# Interface chemistry of a nanobody designed against a Lactobacillus ArcR family regulator

The site considered here, on an ArcR family transcriptional regulator from Lactobacillus, poses a mixed chemical problem. Aromatic and aliphatic side chains lie among charged ones, most of them acidic. A binder must cover the nonpolar surface without stripping water from polar groups that it cannot pair. All structures and changes in binding described below come from computational prediction, and none has been measured in the laboratory.

Target sequence: MHNPEQCLSKVEIFKTLPHEIKEKLVSTSKHQQHYHAGSLIKRADEDSGLIVIDQGKAKVFSLDEDGNEVVLNILKMGEIEGEGELFGESKTNTWIEALEETAVCSIDRDKFQNFLQDNPGVAIKLLNNFGEKIVQIQRHEVLKSAFSAKERIWEYLKDQSIAQGQKEIILTLKKKDLAAYLGISAETFSRQLKVLEKEGRLKVKGRKIELKEKSV

Starting nanobody: QVQLQESGGGLVQAGGSLRLSCAASGRTDSVKTMGWFRQAPGKEREFVAAINLSDGKTKYVDSVKGRFTISRDNSKNTVYLEMNSLKPEDTAVYYCGAVNSSPSNIIPRRLFEYWGQGTQVTVSS

Structure prediction before any mutation:
């Protein structure tokens, strides 16, 4: 977890770069840092450059007018954040908080921009990554705007089942963070999870949830 | 890099008034929100009031609305808490807090970045 090349090699768009180009990219990175659960990796007004999750998990969030958290994204190993801020974008008014023991590496904004000027093939890969993120954000917005609380939970659990490759899902987020990600209260999350269980769509076993695909 | 210094605490009789000040120094041009929290003996530190230094919007906990007023001076590096109609339950150590974020609505205590040492307010019956 201390090797910048190992950290950057976990990122899909950097993974296939030739060794010489990876070495140049590594030279632009800052020292790896470690964060305990609940620690802030990035504050809303910081210029953090590009952040890479080497190990662990983090949430990206903002605040509404009442100071309630609005969770915008969950970052896992190999995922990056800060692409929008790299290219002259205004600060996004977001925080990044570690959800567990988390190691990150970061790449200085100006050094990364200079690296991209010298390596336009990497810039194209980054643009493709932006395209994928835009699609993901659009899907998340549709879920929150067009689905009931119950169906938001169900769709999330189905996505987790696919991602984990099994019907029995291990929840790795606290209820409060998952509820904030789905745009509902923790109380609503708990209530609707029980409704789904009563409907026979799933069974709750502590921190595990087993999906039951029922025909009608 | 931001230092906060509270002043104006003291002993006052119920129904009285006090004015707290919080002066910010250091790299203050990035400070976007300042606020007051208080901690009574045996209780957790609780939000009292906050002001956004960009647009002047304020927020108050319900128990102090109409009695307390948060304001700032022309420099925008000093905030005041005018406390009127003080009650014994207002007795606490009052802390000034500051945060560099851009949002006007920073209320969660854990997101405040800088804190003063606190000033004691004691309201006698």
């Amino acid at each position: 977890m201390h090797n910048p090349e190992q950290c950057l090699s976990k990122v899909e768009i950097f993974k296939t770069l030739p060794h010489e180009i990876k070495e140049k990219l590594v030279s632009t990175s800052k020292h790896q840092q470690h964060y305990h659960a609940g620690s802030l990796i990035k504050r809303a007004d910081e210029d953090s450059g590009l952040i890479v999750i080497d190990q662990g998990k983090a949430k990206v969030f903002s605040l509404d007018e009442d100071g309630n958290e609005v969770v915008l994204n969950i970052l896992k190993m190999g995922e990056i954040e800060g692409e929008g801020e790299l290219f002259g974008e205004s600060k996004t008014n977001t925080w990044i908080e570690a959800l567990e023991e988390t190691a990150v590496c970061s790449i200085d904004r100006d050094k990364f921009q200079n690296f991209l000027q010298d390596n336009p093939g990497v810039a194209i890969k980054l643009l493709n990554n932006f395209g994928e993120k835009i699609v993901q954000i659009q899907r998340h917005e549709v879920l929150k705007s067009a689905f009931s609380a119950k169906e938001r939970i169900w769709e999330y659990l189905k996505d987790q089942s696919i991602a984990q490759g099994q019907k029995e899902i291990i929840l790795t987020l606290k209820k409060k963070d998952l509820a904030a990600y789905l745009g509902i209260s923790a109380e609503t999350f708990s209530r609707q999870l029980k409704v789904l269980e009563k409907e026979g769509r799933l069974k709750v076993k502590g921190r595990k949830i087993e999906l039951k695909e029922k025909s009608v | 890099q931001v230092q906060l210094q509270e002043s104006g605490g003291g002993l006052v009789q119920a129904g009285g008034s006090l004015r707290l000040s919080c002066a910010a120094s250091g790299r203050t041009d990035s400070v976007k929100t300042m606020g007051w929290f208080r901690q009574a003996p045996g209780k957790e530190r609780e939000f009292v009031a906050a002001i956004n230094l960009s647009d002047g919007k304020t927020k108050y906990v319900d128990s102090v609305k109409g009695r307390f007023t948060i304001s700032r001076d022309n420099s925008k590096n000093t905030v005041y808490l005018e406390m009127n109609s003080l009650k014994p339950e207002d007795t606490a150590v009052y802390y000034c807090g500051a945060v560099n974020s851009s949002p006007s609505n920073i209320i969660p205590r854990r997101l405040f970045e800088y804190w003063g040492q606190g000033t004691q307010v004691t309201v006698s019956s």

Residues are numbered sequentially along each chain, without an antibody numbering scheme. The starting binder engages mainly through its third complementarity-determining loop, CDR3, while its Lys59, in CDR2, forms a salt bridge with target Asp66. Each step alters the running best and is compared with it.

## The charged edge at target Arg43 and Asp45

Step 1 makes the substitution S30R in CDR1, where Ser30 only grazes target Asp45. Predicted affinity is essentially unchanged, and the substitution is not kept. Arg30 lies against Asp45, forms a salt bridge with it and hydrogen-bonds to its backbone. The cost of desolvating and ordering a long side chain may cancel what these contacts offer.

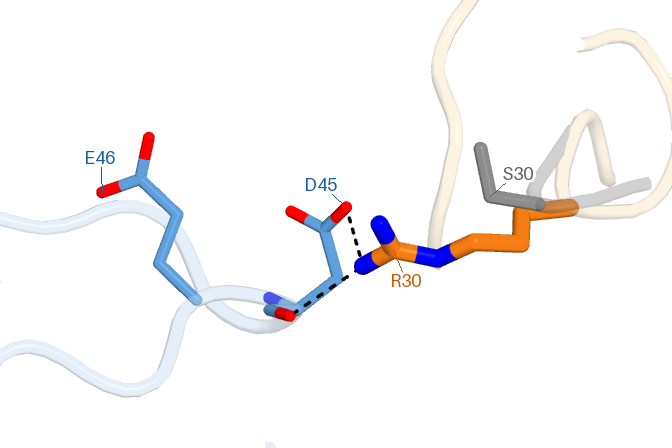
S30R near target Asp45 and Glu46, with the old side chain in gray, the new one in orange and target residues in blue. These views use one predicted model apiece and draw its polar contacts as dashes; the text counts only contacts that most of the models share.

Step 2 combines S30R with E113D in CDR3, where Glu113 rests against target Arg43. Again predicted affinity holds about level, so the starting design remains the running best. Arg30 pairs with target Asp45 as before, and the shorter Asp113 forms a salt bridge with Arg43. Additional ion pairs seem to be worth little here, perhaps because water competes for them.

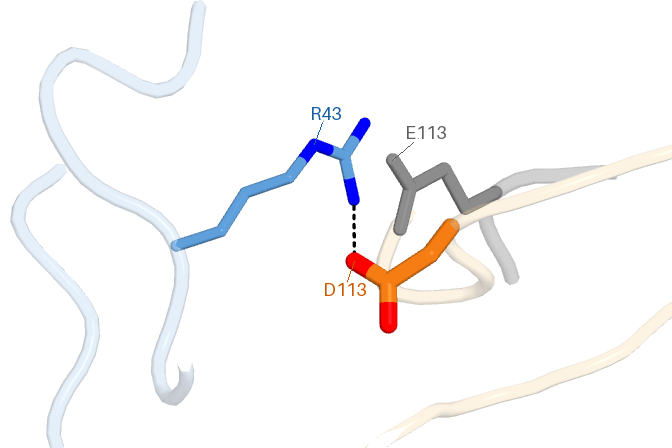
E113D beside target Arg43.

Step 3 joins S101T to E113Y, replacing CDR3 residues that touch target Trp95 and Arg43, respectively. Predicted affinity falls, and both substitutions are set aside. The variant cannot be placed reliably on the target, so its contacts are unknown. Losing the negative charge next to Arg43 is a plausible cause, although the two effects cannot be separated.

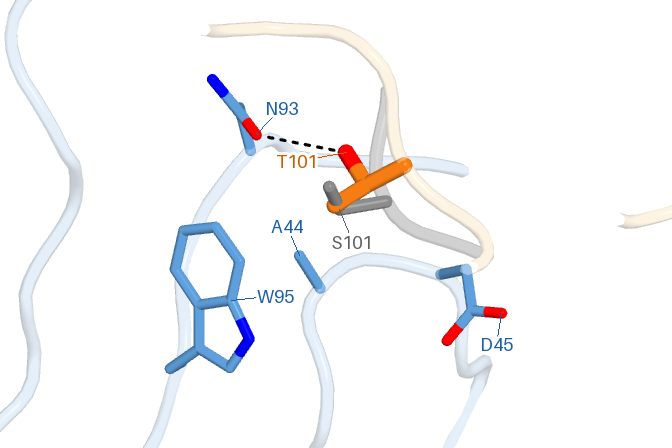
S101T with target Ala44, Asp45, Asn93 and Trp95.

## CDR3 across the target strands, and the neighbouring CDR1

Step 4 introduces T33Q, S101T and P103N. Thr33, in CDR1, has no consistent partner on the target, whereas Ser101 touches target Trp95 and Pro103 lies against target Asn93 and Trp95. Predicted affinity rises, and the variant becomes the running best.

Thr101 and Asn103 preserve the earlier packing and add hydrogen bonds to target Asp45 and Asn93, respectively. Nearby, binder Ser102 gains a backbone hydrogen bond with Asp45, and binder Asn105 bonds to the backbone of target Leu63. Gln33 remains unengaged. A better polar fit along CDR3 is the likely explanation, but no single substitution can take the credit.

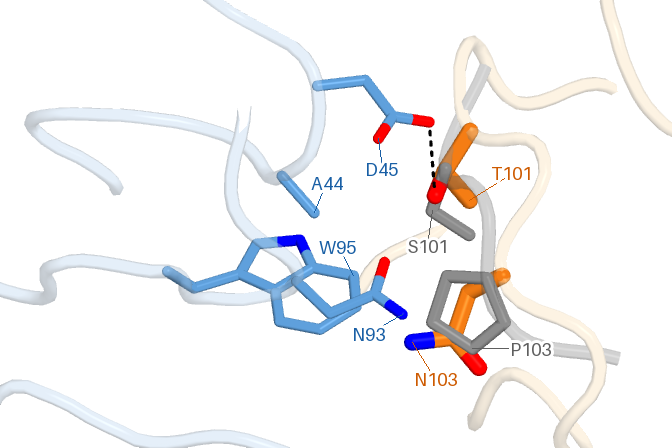
S101T and P103N among target Ala44, Asp45, Asn93 and Trp95.

Step 5 makes N103D and R110T. Binder Asn103 touches target Asn93 and Trp95, while binder Arg110 forms salt bridges with target Glu69 and Glu97, despite the like charge of target Lys59 close by. Predicted affinity falls sharply, and the pair is discarded. No dependable binding geometry emerges. Both substitutions make the loop more negative against an acidic surface, and threonine cannot replace the arginine's ion pairs, so electrostatics probably contributes.

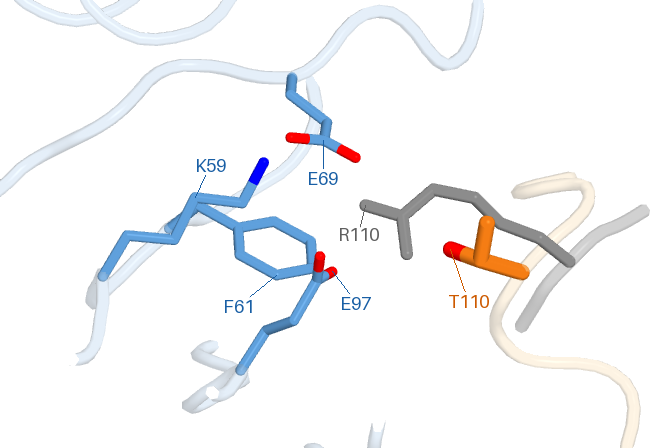
R110T, laid onto the earlier design's pose, with target Lys59, Phe61, Glu69 and Glu97.

Step 6 applies S30R to the running best, in which Ser30 has no persistent contact with the target. There is no appreciable change in predicted affinity, and serine stays. Arg30 finds no partner either, which suggests that this position is peripheral to the interface.

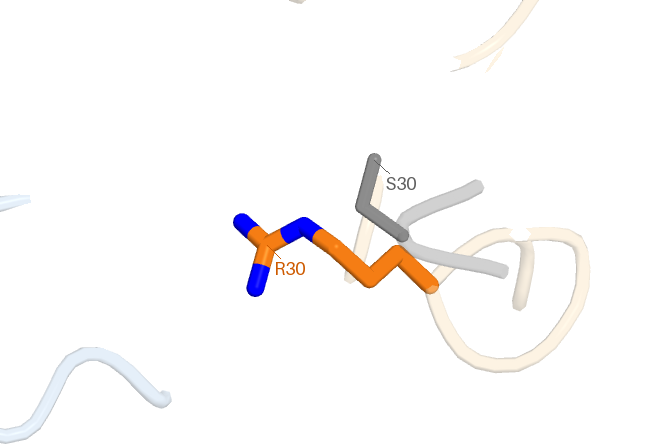
S30R, with no target residue near enough to be drawn.

## The nonpolar patch around target Phe61

Step 7 brings together S102H, I106N and L111E. Ser102 has its backbone hydrogen bond with target Asp45, and Ile106 leans on target Asp66. Leu111 sits against target Leu40, Phe61, Leu63 and Trp95 and makes a backbone hydrogen bond with target Arg43. A large fall in predicted affinity follows, leaving the running best in place. The new contacts cannot be assigned, but pressing a carboxylate into a nonpolar patch would be expected to cost a great deal. The other substitutions may add to the loss.

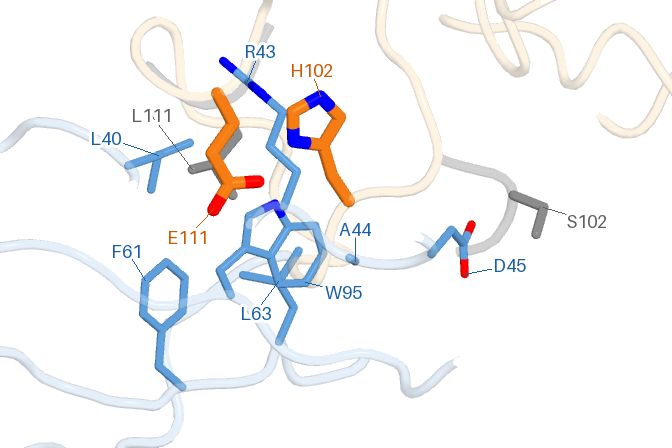
L111E and S102H, laid onto the earlier design's pose, with target residues including Leu40, Asp45, Phe61, Leu63 and Trp95.

In step 8, P108N replaces a proline that touches target Leu63, and L111Y replaces the leucine on the nonpolar patch. Predicted affinity falls steeply, and neither is kept. The modelled complex is too uncertain to interpret. Tyrosine may be too bulky for the space that leucine occupies, and removing the proline may loosen the loop.

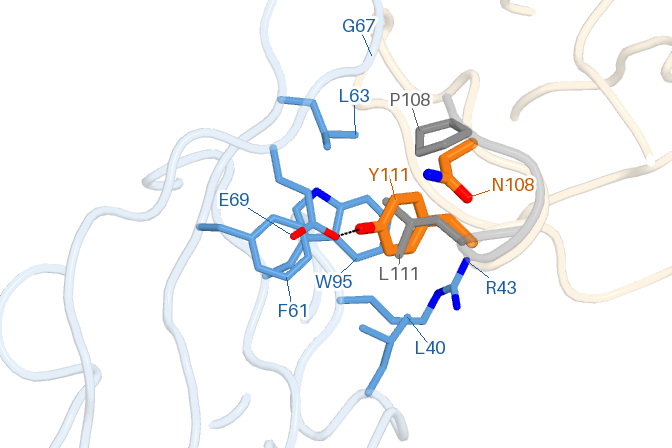
L111Y and P108N with target residues including Leu40, Phe61, Leu63, Gly67 and Trp95.

Step 9 comprises V99E, L111M and E113W. Val99 has no regular target contact, Leu111 covers the patch, and Glu113 now both touches target Arg43 and forms a salt bridge with it. Predicted affinity falls far below that of the running best, which stands. With no trustworthy placement for the variant, the cause remains open. Methionine is nonpolar but more flexible than leucine, and the lost ion pair or the new charge at position 99 could matter as much.

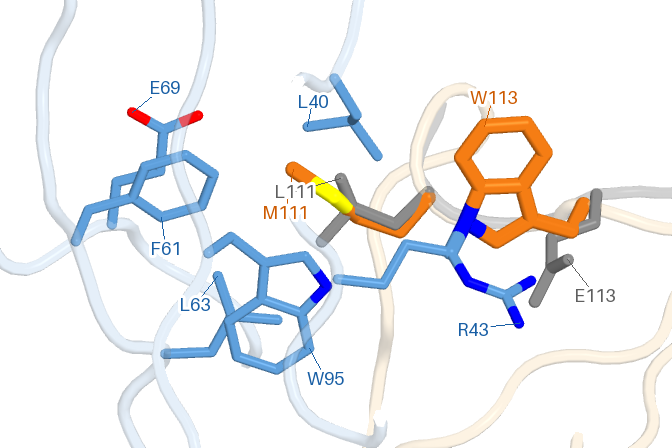
L111M and E113W with target residues including Leu40, Arg43, Phe61 and Trp95.

Step 10 makes I106V, R110P and L111A, at residues that meet target Asp66, target Glu69 and Glu97, and the nonpolar patch, respectively. The fall in predicted affinity is again large, and the variant is dropped. Its position on the target is unresolved. Alanine would cover less of the patch, while proline would remove the salt bridges and constrain the backbone, so adjacent points of attachment probably weaken together.

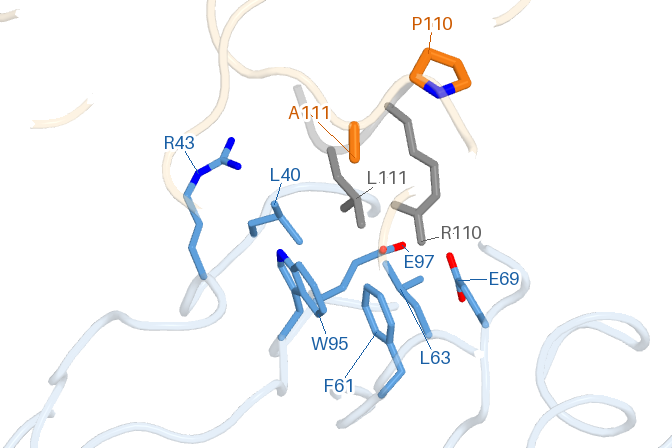
L111A and R110P, laid onto the earlier design's pose, with target residues including Phe61, Leu63, Glu69, Trp95 and Glu97.

## CDR3 around target Trp95 and the acidic loop

Step 11 is the single substitution F112Y, which adds a hydroxyl group to a CDR3 ring that has no sustained contact with the target. Predicted affinity rises, and Tyr112 is carried forward.

The tyrosine does not engage the target either, but contacts shift elsewhere. Binder Asn100, Asn105 and Pro108 gain packing against target Arg43, Leu63 and Gly67, respectively. Meanwhile Asn105 loses a hydrogen bond to the backbone of target Asp64, and binder Glu113 no longer packs against Arg43. The hydroxyl may alter how the loop sits, although direct contacts do not explain the gain.

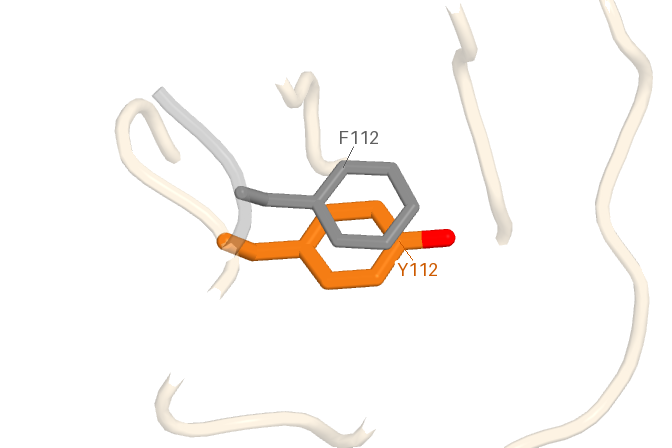
F112Y, with no target residue close enough to be shown.

Step 12 makes T101V and N103Y. At this stage Thr101 hydrogen-bonds to target Asp45, and Asn103 hydrogen-bonds to target Asn93 while touching target Trp95. The result is a rise in predicted affinity and a new running best.

Val101 gives up the hydrogen bond but nestles against target Arg43, Ala44, Asp45 and Trp95. Tyr103 spreads over target Ala44, Leu63, Asn93 and Trp95 and hydrogen-bonds to the backbones of Leu63 and Asn93. Binder Asn105 loses its packing with Leu63, and binder Ile106 its main-chain hydrogen bond with target Glu65. Broader coverage around the tryptophan probably outweighs these losses, though the share of each substitution is unknown.

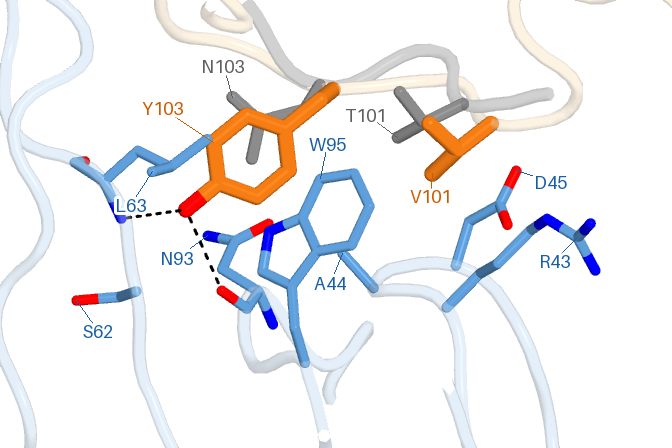
N103Y and T101V with target residues including Arg43, Ala44, Asp45, Leu63, Asn93 and Trp95.

Step 13 combines N105K, R110N and E113Y. Asn105 now hydrogen-bonds to the backbones of target Leu63 and Asp64 and lies against Asp64 and Glu65. Arg110 pairs with target Glu69 and Glu97, and Glu113 with target Arg43. Predicted affinity falls heavily, and none of the substitutions is retained. No credible arrangement of the complex is available to inspect. Although lysine might suit an acidic loop, it apparently cannot offset the combined removal of the asparagine's amide and the established salt bridges.

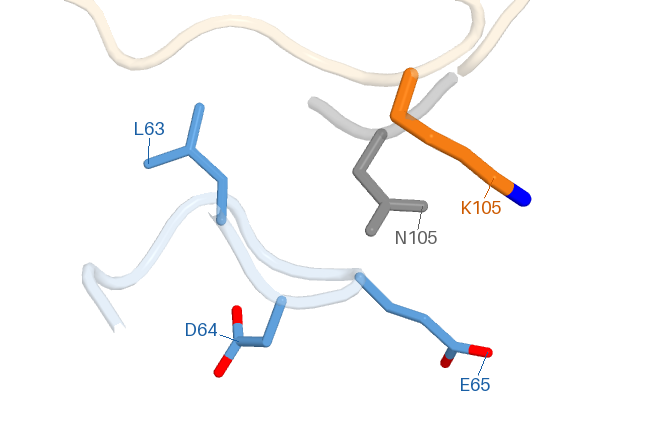
N105K, laid onto the earlier design's pose, beside target Leu63, Asp64 and Glu65.

Step 14 makes V99I, lengthening a CDR3 side chain that has no lasting target contact. Predicted affinity stays about where it was, and valine is kept. Ile99 reaches target Trp95, but the added contact is presumably too small to matter.

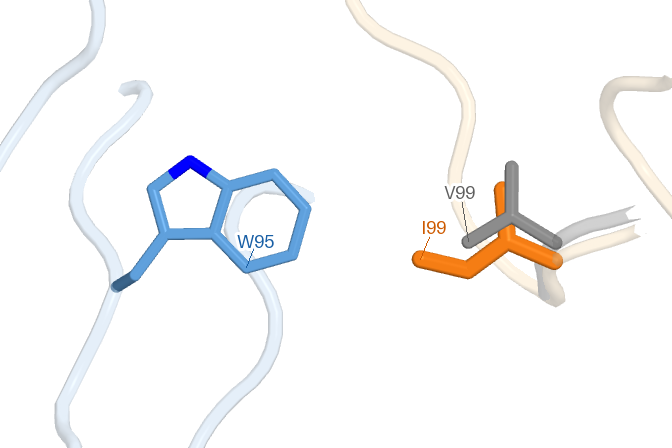
V99I next to target Trp95.

## The interface as a whole

The best design overall is that of step 12, which differs from the start by T33Q, S101V, P103Y and F112Y. Its predicted affinity is far higher than that of the starting nanobody, although confidence in the modelled interface is only moderate.

Final nanobody: QVQLQESGGGLVQAGGSLRLSCAASGRTDSVKQMGWFRQAPGKEREFVAAINLSDGKTKYVDSVKGRFTISRDNSKNTVYLEMNSLKPEDTAVYYCGAVNVSYSNIIPRRLYEYWGQGTQVTVSS

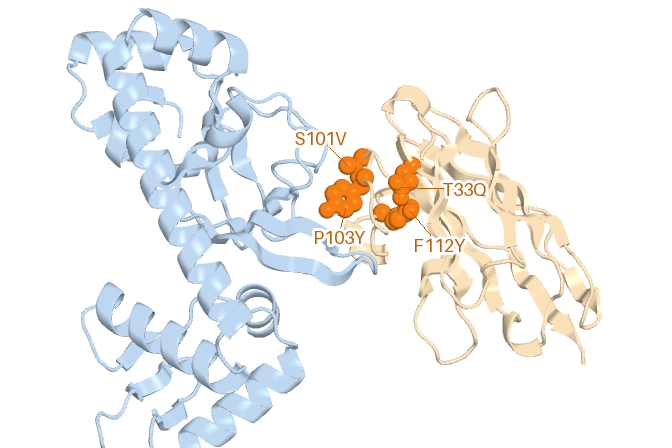
The final complex, with the target in pale blue, the binder in pale orange and side chains that differ from the start as orange spheres.

The predictions favor a CDR3 that covers the nonpolar surface around target Trp95 and satisfies the polar groups beside it. On the binder, this means a compact hydrophobic valine at 101 together with a tyrosine at 103, which both packs and bonds to the target backbone. Tyrosine is also preferred to phenylalanine at 112, apparently for an indirect reason. Binder Asn105, Ile106 and Pro108 line the target segment from Leu63 to Gly67.

They also favor keeping leucine at 111 on the nonpolar patch, arginine at 110 facing target Glu69 and Glu97, and an acidic residue at 113 facing target Arg43. Every variant lacking one of these features has lower predicted affinity, but each carries other substitutions too, so the individual roles are inferred. On that evidence, the changes to avoid are altering the size or polarity of residue 111 and removing the flanking charges. An added ion pair from position 30 brings no predicted benefit.